# Modelling an antibody interface on a DUF4911 protein

The surface covered by the binder was mostly helical, with aromatic and aliphatic side chains interspersed with glutamates. It belonged to a bacterial DUF4911 domain-containing protein, and the binder was an antibody Fv. Nothing was assayed: all structures and binding effects were model predictions.

Target sequence: MQLFHFIIRVPKEHSSFIYFQMEACEGLGFYSTLEFIPGQSFRDIDIKGPIEFKEETLDLLNGLKKSTKLEFLKDEVIIDS

Starting design: VH: QVQLVQSGAEVKKPGSSVKVSCKASGGTFSDSLVSWVRQAPGQGLEWMGWIFPSLDLTNYAQKFQGRVIITADESSNTAYMELNSLKSEDTAVYYCAKWILEEIYIGGVKRFRLTTIWGQGTMVTVSS VL: DIVLTQTPLSLPVSLGDQASISCRSSQSFLQGKGSSSVHWYLQKPGQSPKLLIYKVSNRASGVPDRFSGSGSGTDFTLKISRVEAEDLGVYFCSQWYLFLRITFGAGTKLELK

Co-folded model of the target and the binder:
Amino acid sequence: MQLFHFIIRVPKEHSSFIYFQMEACEGLGFYSTLEFIPGQSFRDIDIKGPIEFKEETLDLLNGLKKSTKLEFLKDEVIIDS
Amino acid sequence: QVQLVQSGAEVKKPGSSVKVSCKASGGTFSDSLVSWVRQAPGQGLEWMGWIFPSLDLTNYAQKFQGRVIITADESSNTAYMELNSLKSEDTAVYYCAKWILEEIYIGGVKRFRLTTIWGQGTMVTVSS
Amino acid sequence: DIVLTQTPLSLPVSLGDQASISCRSSQSFLQGKGSSSVHWYLQKPGQSPKLLIYKVSNRASGVPDRFSGSGSGTDFTLKISRVEAEDLGVYFCSQWYLFLRITFGAGTKLELK
């Protein structure tokens, strides 16, 4: 099964906004916050989902760039065995 | 226990404006989304828009774009909805609703669940 | 825009009846590629709406098991296996879309015959 895999970086105070958006669009994929150092100003968010939802997920995330500083750190396709 | 308390009923003339307040008690608006929904008498629910206060970010339903202004004051835990150029068809009960990300655990894994808390509603009557 | 169509708009029942309420979306989530999230609210007379069913079939806290939700694609159903007096009111379906845009159905009034 092919999965899209993004890692995005956002300011720490905006991570909950990303969570609200992902929860509202529940069919797209799973997300989790990656490990961070206390006091770190940003959060890295790991997002994975079925490859057929890659374009819709990109549309959402690119749309959110209008509202928060959102940087892609990783954009790959992985195999879930 | 978080409660949302809205301002009292208002009677307005056509062409005027109304500003309804929604105060959170027992919680804060930090990292919260506050939505406004109205209900005309005998009618269904109509989403007007939301604000995410920590970003000062709003999203309005197309029908209300240009007439509605949603704001928040984090220091007083109060959100506001202002509707301008009132018409008789704007007669409705106006509700605020706070969206909450609730932590839950499924098999030891942390997940989030969206849930909402509603204010009691504010009746706005627009008549000449 | 997404339109949610509820049927019936009025549902007269006797206490103890089974009730069934339909909600149809004008389009599927992601053009049929993903699951749809339909939520159900109950508004009792004189009260604010309250969440009843979350994500198609999950009952909210404190909701009795006589309430059940089902459906997929564009067609969703709320069933009450045995109507009680406290179940009377207006039922709304809702969908939450990209960027947290929200829609509601017109409502179904569950009332005594």
């Amino acid at each position: 099964m092919q999965l899209f895999h993004f890692i995005i970086r956002v300011p720490k105070e905006h991570s909950s906004f990303i969570y609200f958006q992902m929860e509202a669009c529940e069919g797209l994929g799973f997300y989790s916050t990656l490990e961070f150092i206390p006091g770190q100003s940003f959060r890295d968010i790991d997002i994975k989902g079925p490859i057929e939802f890659k374009e819709e997920t990109l549309d959402l995330l690119n749309g959110l760039k209008k509202s928060t500083k959102l940087e892609f750190l990783k954009d790959e396709v992985i195999i879930d065995s | 226990q978080v409660q949302l308390v809205q301002s009292g009923a208002e009677v307005k003339k056509p062409g005027s404006s109304v500003k309804v307040s929604c105060k959170a008690s027992g919680g804060t608006f930090s990292d919260s989304l506050v939505s406004w929904v109205r209900q005309a008498p005998g009618q269904g629910l109509e989403w007007m828009g939301w604000i995410f206060p920590s970003l000062d970010l709003t999203n309005y339903a197309q029908k209300f774009q240009g007439r509605v202004i949603i704001t928040a004051d984090e220091s007083s835990n109060t959100a506001y909805m202002e509707l301008n150029s009132l018409k008789s068809e704007d007669t409705a009960v106006y509700y605020c609703a706070k969206w909450i990300l609730e932590e839950i655990y499924i098999g030891g894994v942390k997940r989030f669940r969206l849930t909402t808390i509603w204010g009691q509603g504010t009746m706005v009557t627009v008549s000449s | 825009d997404i339109v949610l169509t509820q049927t019936p708009l009025s549902l007269p029942v006797s206490l103890g009846d089974q009730a069934s309420i339909s909600c149809r979306s004008s389009q599927s989530f992601l053009q049929g590629k993903g699951s749809s999230s339909v939520h159900w609210y109950l508004q009792k007379p004189g009260q604010s709406p309250k969440l009843l069913i979350y994500k198609v079939s999950n009952r909210a806290s404190g909701v009795p098991d006589r309430f059940s939700g089902s459906g997929s694609g564009t067609d969703f159903t709320l069933k009450i296996s045995r109507v009680e007096a406290e179940d009377l009111g207006v039922y709304f379906c809702s969908q939450w879309y990209l960027f947290l845009r929200i829609t509601f159905g017109a409502g179904t009034k569950l009332e005594l015959k």

Numbering is sequential along each chain, and residues without a heavy-chain or light-chain label belong to the target. Each step changed the parent, the best design up to that point, and only improvements were carried forward.

## Step 1

Light-chain Y54W replaced a framework tyrosine that grazed target E23, and light-chain L98D a leucine lying against C25 and L60. Predicted interaction with the target was essentially unaffected. The tryptophan remained marginal and the aspartate made no lasting contact, suggesting that the leucine's packing was dispensable.

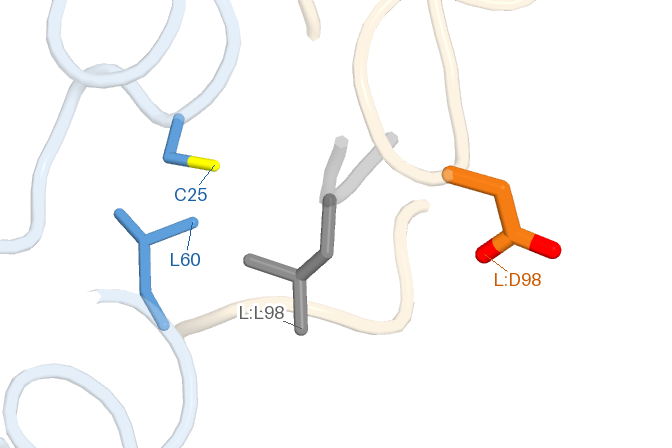
Light-chain L98D is shown with the old side chain in gray, the new one in orange, and target C25 and L60 in blue. Throughout, dashed lines are the polar contacts of just the one model drawn; the discussion ignores those that don't recur across predictions.

## Step 2

Heavy-chain D31S altered a residue skimming target E13, S16 and F20, while light-chain F29S removed a ring resting on C25. The modelled complex stayed about as stable. A backbone hydrogen bond to S16 appeared and the C25 contact vanished, effects that were perhaps small or offsetting.

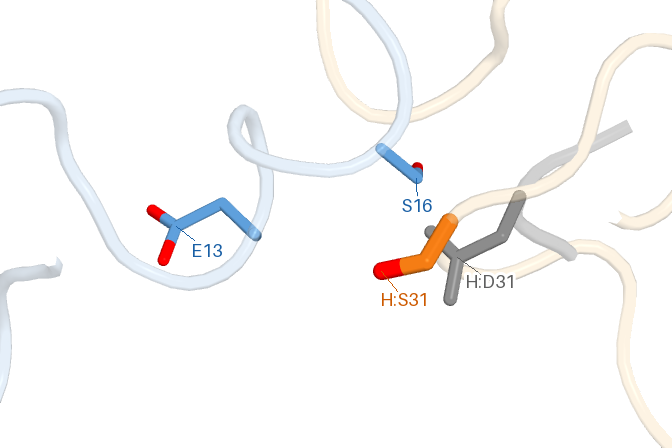
Heavy-chain D31S is shown with target E13 and S16.

## Step 3

Heavy-chain L55V shortened a CDR-H2 side chain touching target H14 and F17, and heavy-chain W99Y replaced a CDR-H3 ring against F20. According to the prediction, the variant bound better, and it became the parent. Valine kept H14 and tyrosine kept F20, while heavy-chain L101 reached E23 and light-chain S37 reached A24. Smaller side chains may have let neighbouring loops settle closer.

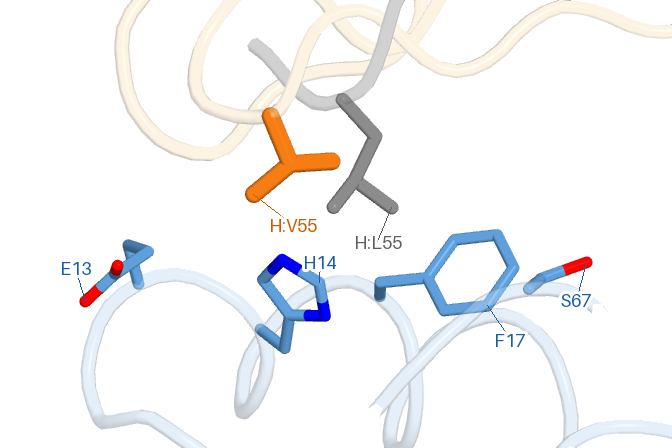
Heavy-chain L55V is shown with target E13, H14, F17 and S67.

## Step 4

Light-chain S37F, K55L and F99L replaced, respectively, a hydrogen-bond partner of the target E23 backbone, a salt-bridge partner of E23, and a ring against L60, G63 and L64. Interaction was predicted to be strongly disfavoured. The antibody could no longer be placed reliably. Losing both polar links to E23 was a plausible but unisolated cause.

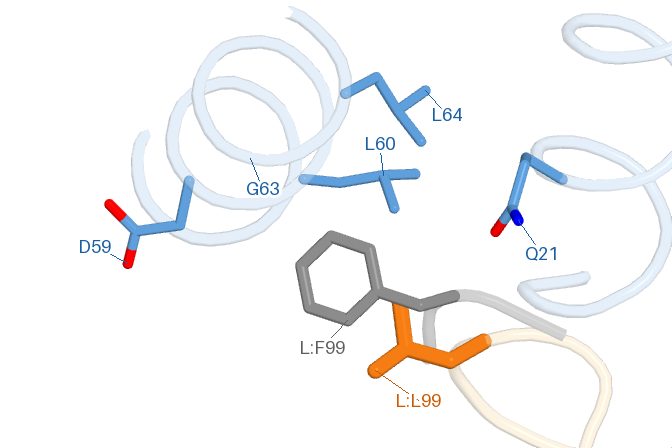
Light-chain F99L is shown with target Q21, L60, G63 and L64.

## Step 5

Light-chain K33E reversed a charge beside target F53, and light-chain F99Y added a hydroxyl to the ring against L60, G63 and L64. Computed stability was about unchanged. The glutamate disengaged but the tyrosine retained both leucines, and new backbone hydrogen bonds to H14 and G27 may have balanced packing lost elsewhere.

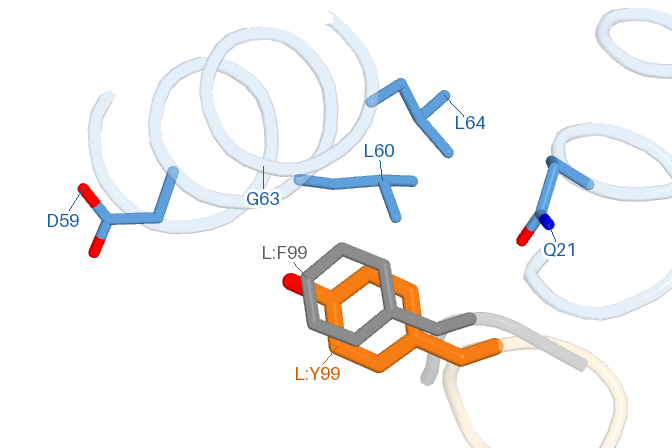
Light-chain F99Y is shown with target Q21, L60, G63 and L64.

## Step 6

Light-chain S35T changed a residue brushing target E26, and light-chain L100Y one seated against F20 and Q21. The variant was predicted to bind worse than the parent. Threonine stayed marginal, tyrosine found no stable contact, and adjacent light-chain F99 lost G63 and L64. The larger ring probably did not fit the leucine's space.

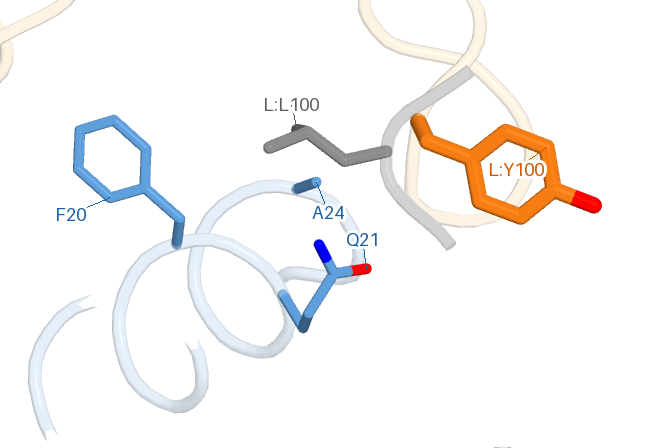
Light-chain L100Y is shown with target F20, Q21 and A24.

## Step 7

Heavy-chain F112R replaced a ring touching target Y19, E23 and Y31. It came with light-chain S35L, at the fringe of E26, and light-chain F99N, against L60, G63 and L64. Modelled interaction was favoured, and all three changes were kept. Arginine packed against both tyrosines and hydrogen-bonded to Y31, leucine covered E26 and G27, and asparagine only grazed Q21. With a new salt bridge from light-chain K33 to E56, these gains apparently outweighed the lost packing.

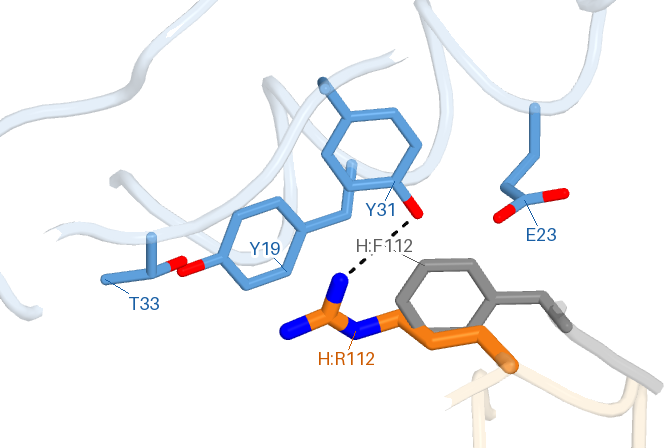
Heavy-chain F112R is shown with target Y19, E23, Y31 and T33.

## Step 8

Heavy-chain L114I and light-chain W96Y changed residues that grazed and pressed against target F20, respectively, while light-chain Y97S changed one without a regular partner. The predicted complex was about as stable as the parent's. Isoleucine met F20 and E23, tyrosine met A24, and serine hydrogen-bonded to the A24 backbone. Losses elsewhere, including the Y31 hydrogen bond, may have cancelled these gains.

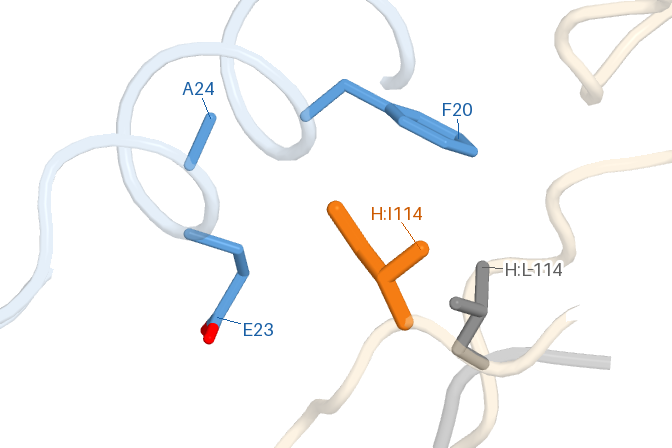
Heavy-chain L114I is shown with target F20, E23 and A24.

## Step 9

Heavy-chain L114I and light-chain W96Y, both beside target F20, recurred with heavy-chain L57S, which replaced a leucine on F17. Predicted binding surpassed the parent's, and the set was retained. Serine hydrogen-bonded to S67, the repeated changes packed as in step 8, and heavy-chain V55 also reached S67. A small hydroxyl plausibly suited this polar partner, although keeping light-chain Y97 also distinguished this variant from the previous one.

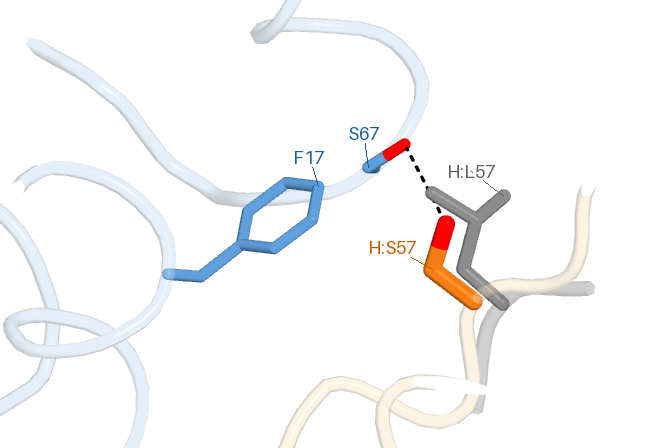
Heavy-chain L57S is shown with target F17 and S67.

## Step 10

Heavy-chain D31N neutralized a hydrogen-bond partner of target S16, and light-chain Y96R replaced the ring on A24. Computed interaction was largely unaffected. Asparagine preserved the bond and arginine scarcely reached A24, so neither the negative charge nor the ring seemed essential.

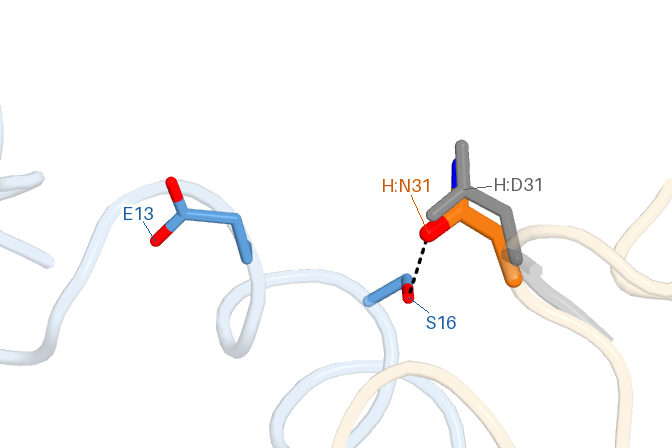
Heavy-chain D31N is shown with target E13 and S16.

## Step 11

Heavy-chain V55S changed the valine touching target H14, F17 and S67, and heavy-chain R112L the arginine on Y31. The pair destabilized the modelled complex. Serine kept only H14, leucine shifted to Y19 and E23, and heavy-chain S57 lost its hydrogen bond. Either looser CDR-H2 packing or the departure from Y31 could have been responsible.

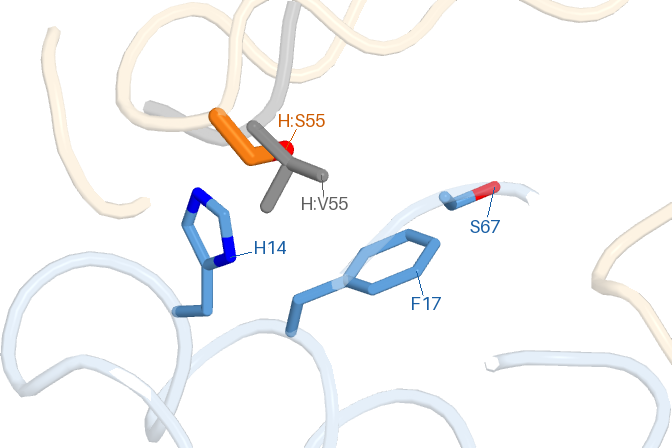
Heavy-chain V55S is shown with target H14, F17 and S67.

## Step 12

Light-chain V56G and A60M changed CDR-L2 residues that had no persistent target contact. The variant was predicted to bind better and became the parent. Neither new residue engaged the target, so the contacts did not explain the gain.

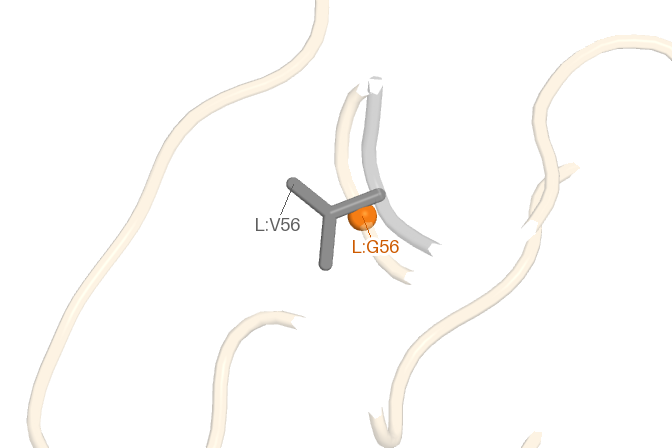
Light-chain V56G is shown, with no target residue near enough to draw.

## Step 13

Heavy-chain F52L removed a ring spanning target S16, F17 and F20. Light-chain L30F enlarged a residue against G27, L28 and F53, and light-chain Y97G removed a tyrosine that by now touched C25 and hydrogen-bonded to E56. Predicted interaction was heavily disfavoured. Leucine merely brushed F17, phenylalanine lay against L28 and E56, and glycine lost contact. Removing an aromatic anchor from each chain probably contributed.

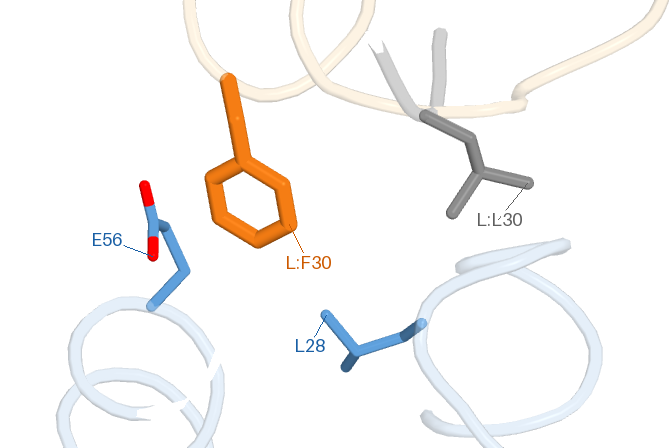
Light-chain L30F is shown with target L28 and E56, the old binder overlaid on the new pose.

## Step 14

Heavy-chain S54I replaced a serine hydrogen-bonded to the target E13 backbone, and light-chain Y97S the tyrosine on C25 and E56. The computed complex was destabilized. Isoleucine packed against E13 and made a backbone hydrogen bond to H14, but the new serine disengaged and heavy-chain D31 lost S16. The new contacts apparently could not replace the original ones.

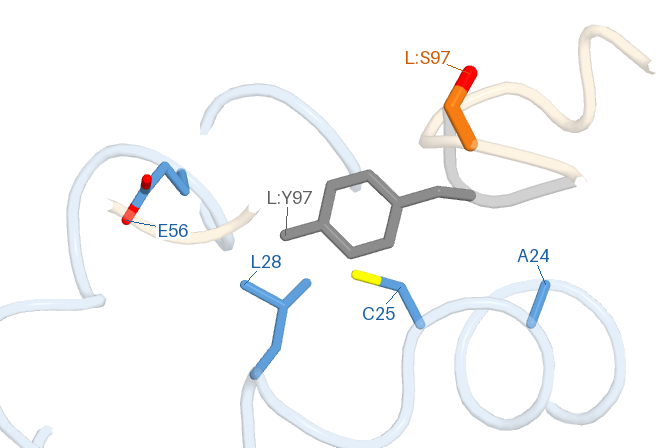
Light-chain Y97S is shown with target A24, C25, L28 and E56.

## Step 15

Heavy-chain S54G removed the hydroxyl by the target E13 backbone, light-chain K33E reversed a charge now paired with E52, and light-chain S36A altered a residue skirting E26. Expected binding was worse than the parent's. Both polar links disappeared, as did hydrogen bonds to E52 and E56, while alanine stayed peripheral. Charge repulsion may have contributed, since light-chain K33E had been tolerated in step 5, before this salt bridge existed.

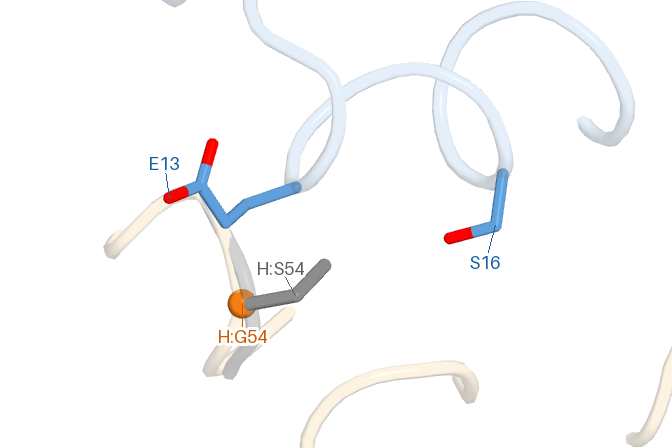
Heavy-chain S54G is shown with target E13 and S16.

## Step 16

Heavy-chain S57L, heavy-chain R112P and light-chain Y97S replaced hydrogen-bond partners of target S67, the Y31 backbone and E56, respectively. Modelled interaction was strongly disfavoured. Leucine returned to F17, proline still touched Y31, and serine only grazed A24 and C25. All three bonds were lost, which likely mattered, and proline may also have constrained CDR-H3.

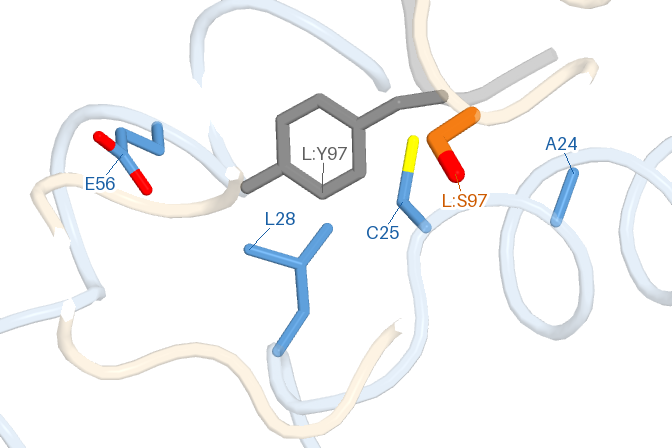
Light-chain Y97S is shown with target A24, C25, L28 and E56.

## Step 17

Heavy-chain V55I enlarged the valine against target H14, F17 and S67, and light-chain N99F restored a ring where asparagine skimmed Q21 and L60. The variant was predicted to bind worse than the parent. Isoleucine lost S67, while phenylalanine settled on F20 and A24 and light-chain L100 lost F20. Added bulk at either site may have disturbed existing packing.

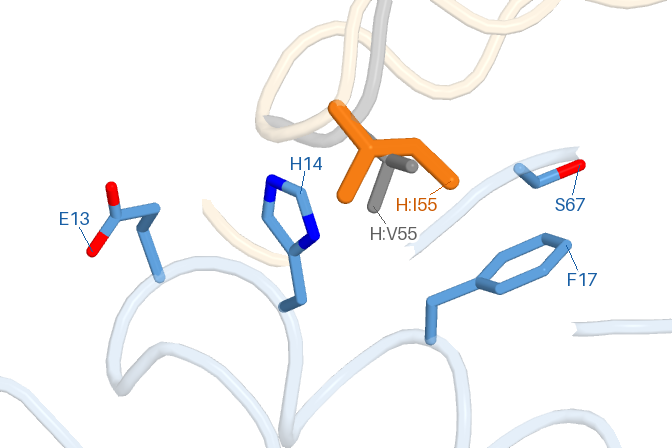
Heavy-chain V55I is shown with target E13, H14, F17 and S67.

## The final design

The best design came from step 12 and was predicted to bind far better than the start, with a confidently modelled interface. It carried heavy-chain L55V, L57S, W99Y, F112R and L114I, and light-chain S35L, V56G, A60M, W96Y and F99N.

Final sequence: VH: QVQLVQSGAEVKKPGSSVKVSCKASGGTFSDSLVSWVRQAPGQGLEWMGWIFPSVDSTNYAQKFQGRVIITADESSNTAYMELNSLKSEDTAVYYCAKYILEEIYIGGVKRRRITTIWGQGTMVTVSS VL: DIVLTQTPLSLPVSLGDQASISCRSSQSFLQGKGLSSVHWYLQKPGQSPKLLIYKGSNRMSGVPDRFSGSGSGTDFTLKISRVEAEDLGVYFCSQYYLNLRITFGAGTKLELK

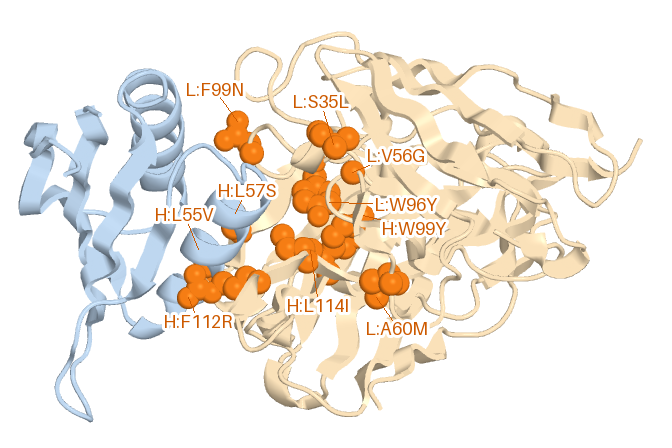
The final complex is shown with the target in pale blue, the binder in pale orange, and side chains that differ from the start as orange spheres.

## What the predictions favoured

The predictions favoured nonpolar cover for target F17, Y19, F20 and A24, supplied by aromatic heavy-chain W50 and F52, aliphatic heavy-chain V55, L101 and I114, and light-chain L100. Light-chain L30 covered target L28 and F53.

Around this core they favoured polar partners: heavy-chain D31 or asparagine for target S16, small heavy-chain S54 and S57 for target E13 and S67, and heavy-chain R112 for target Y31. Light-chain K55 paired with target E23 and E26, light-chain K33 paired with target E52, and light-chain Y97 offered both ring and hydroxyl to target C25 and E56.

Because changes came in groups, single-position preferences remained inferences. The results argued against tyrosine at light-chain 100, serine or isoleucine at heavy-chain 55, removing the engaged rings of heavy-chain F52 and light-chain Y97, and giving up several polar links at once.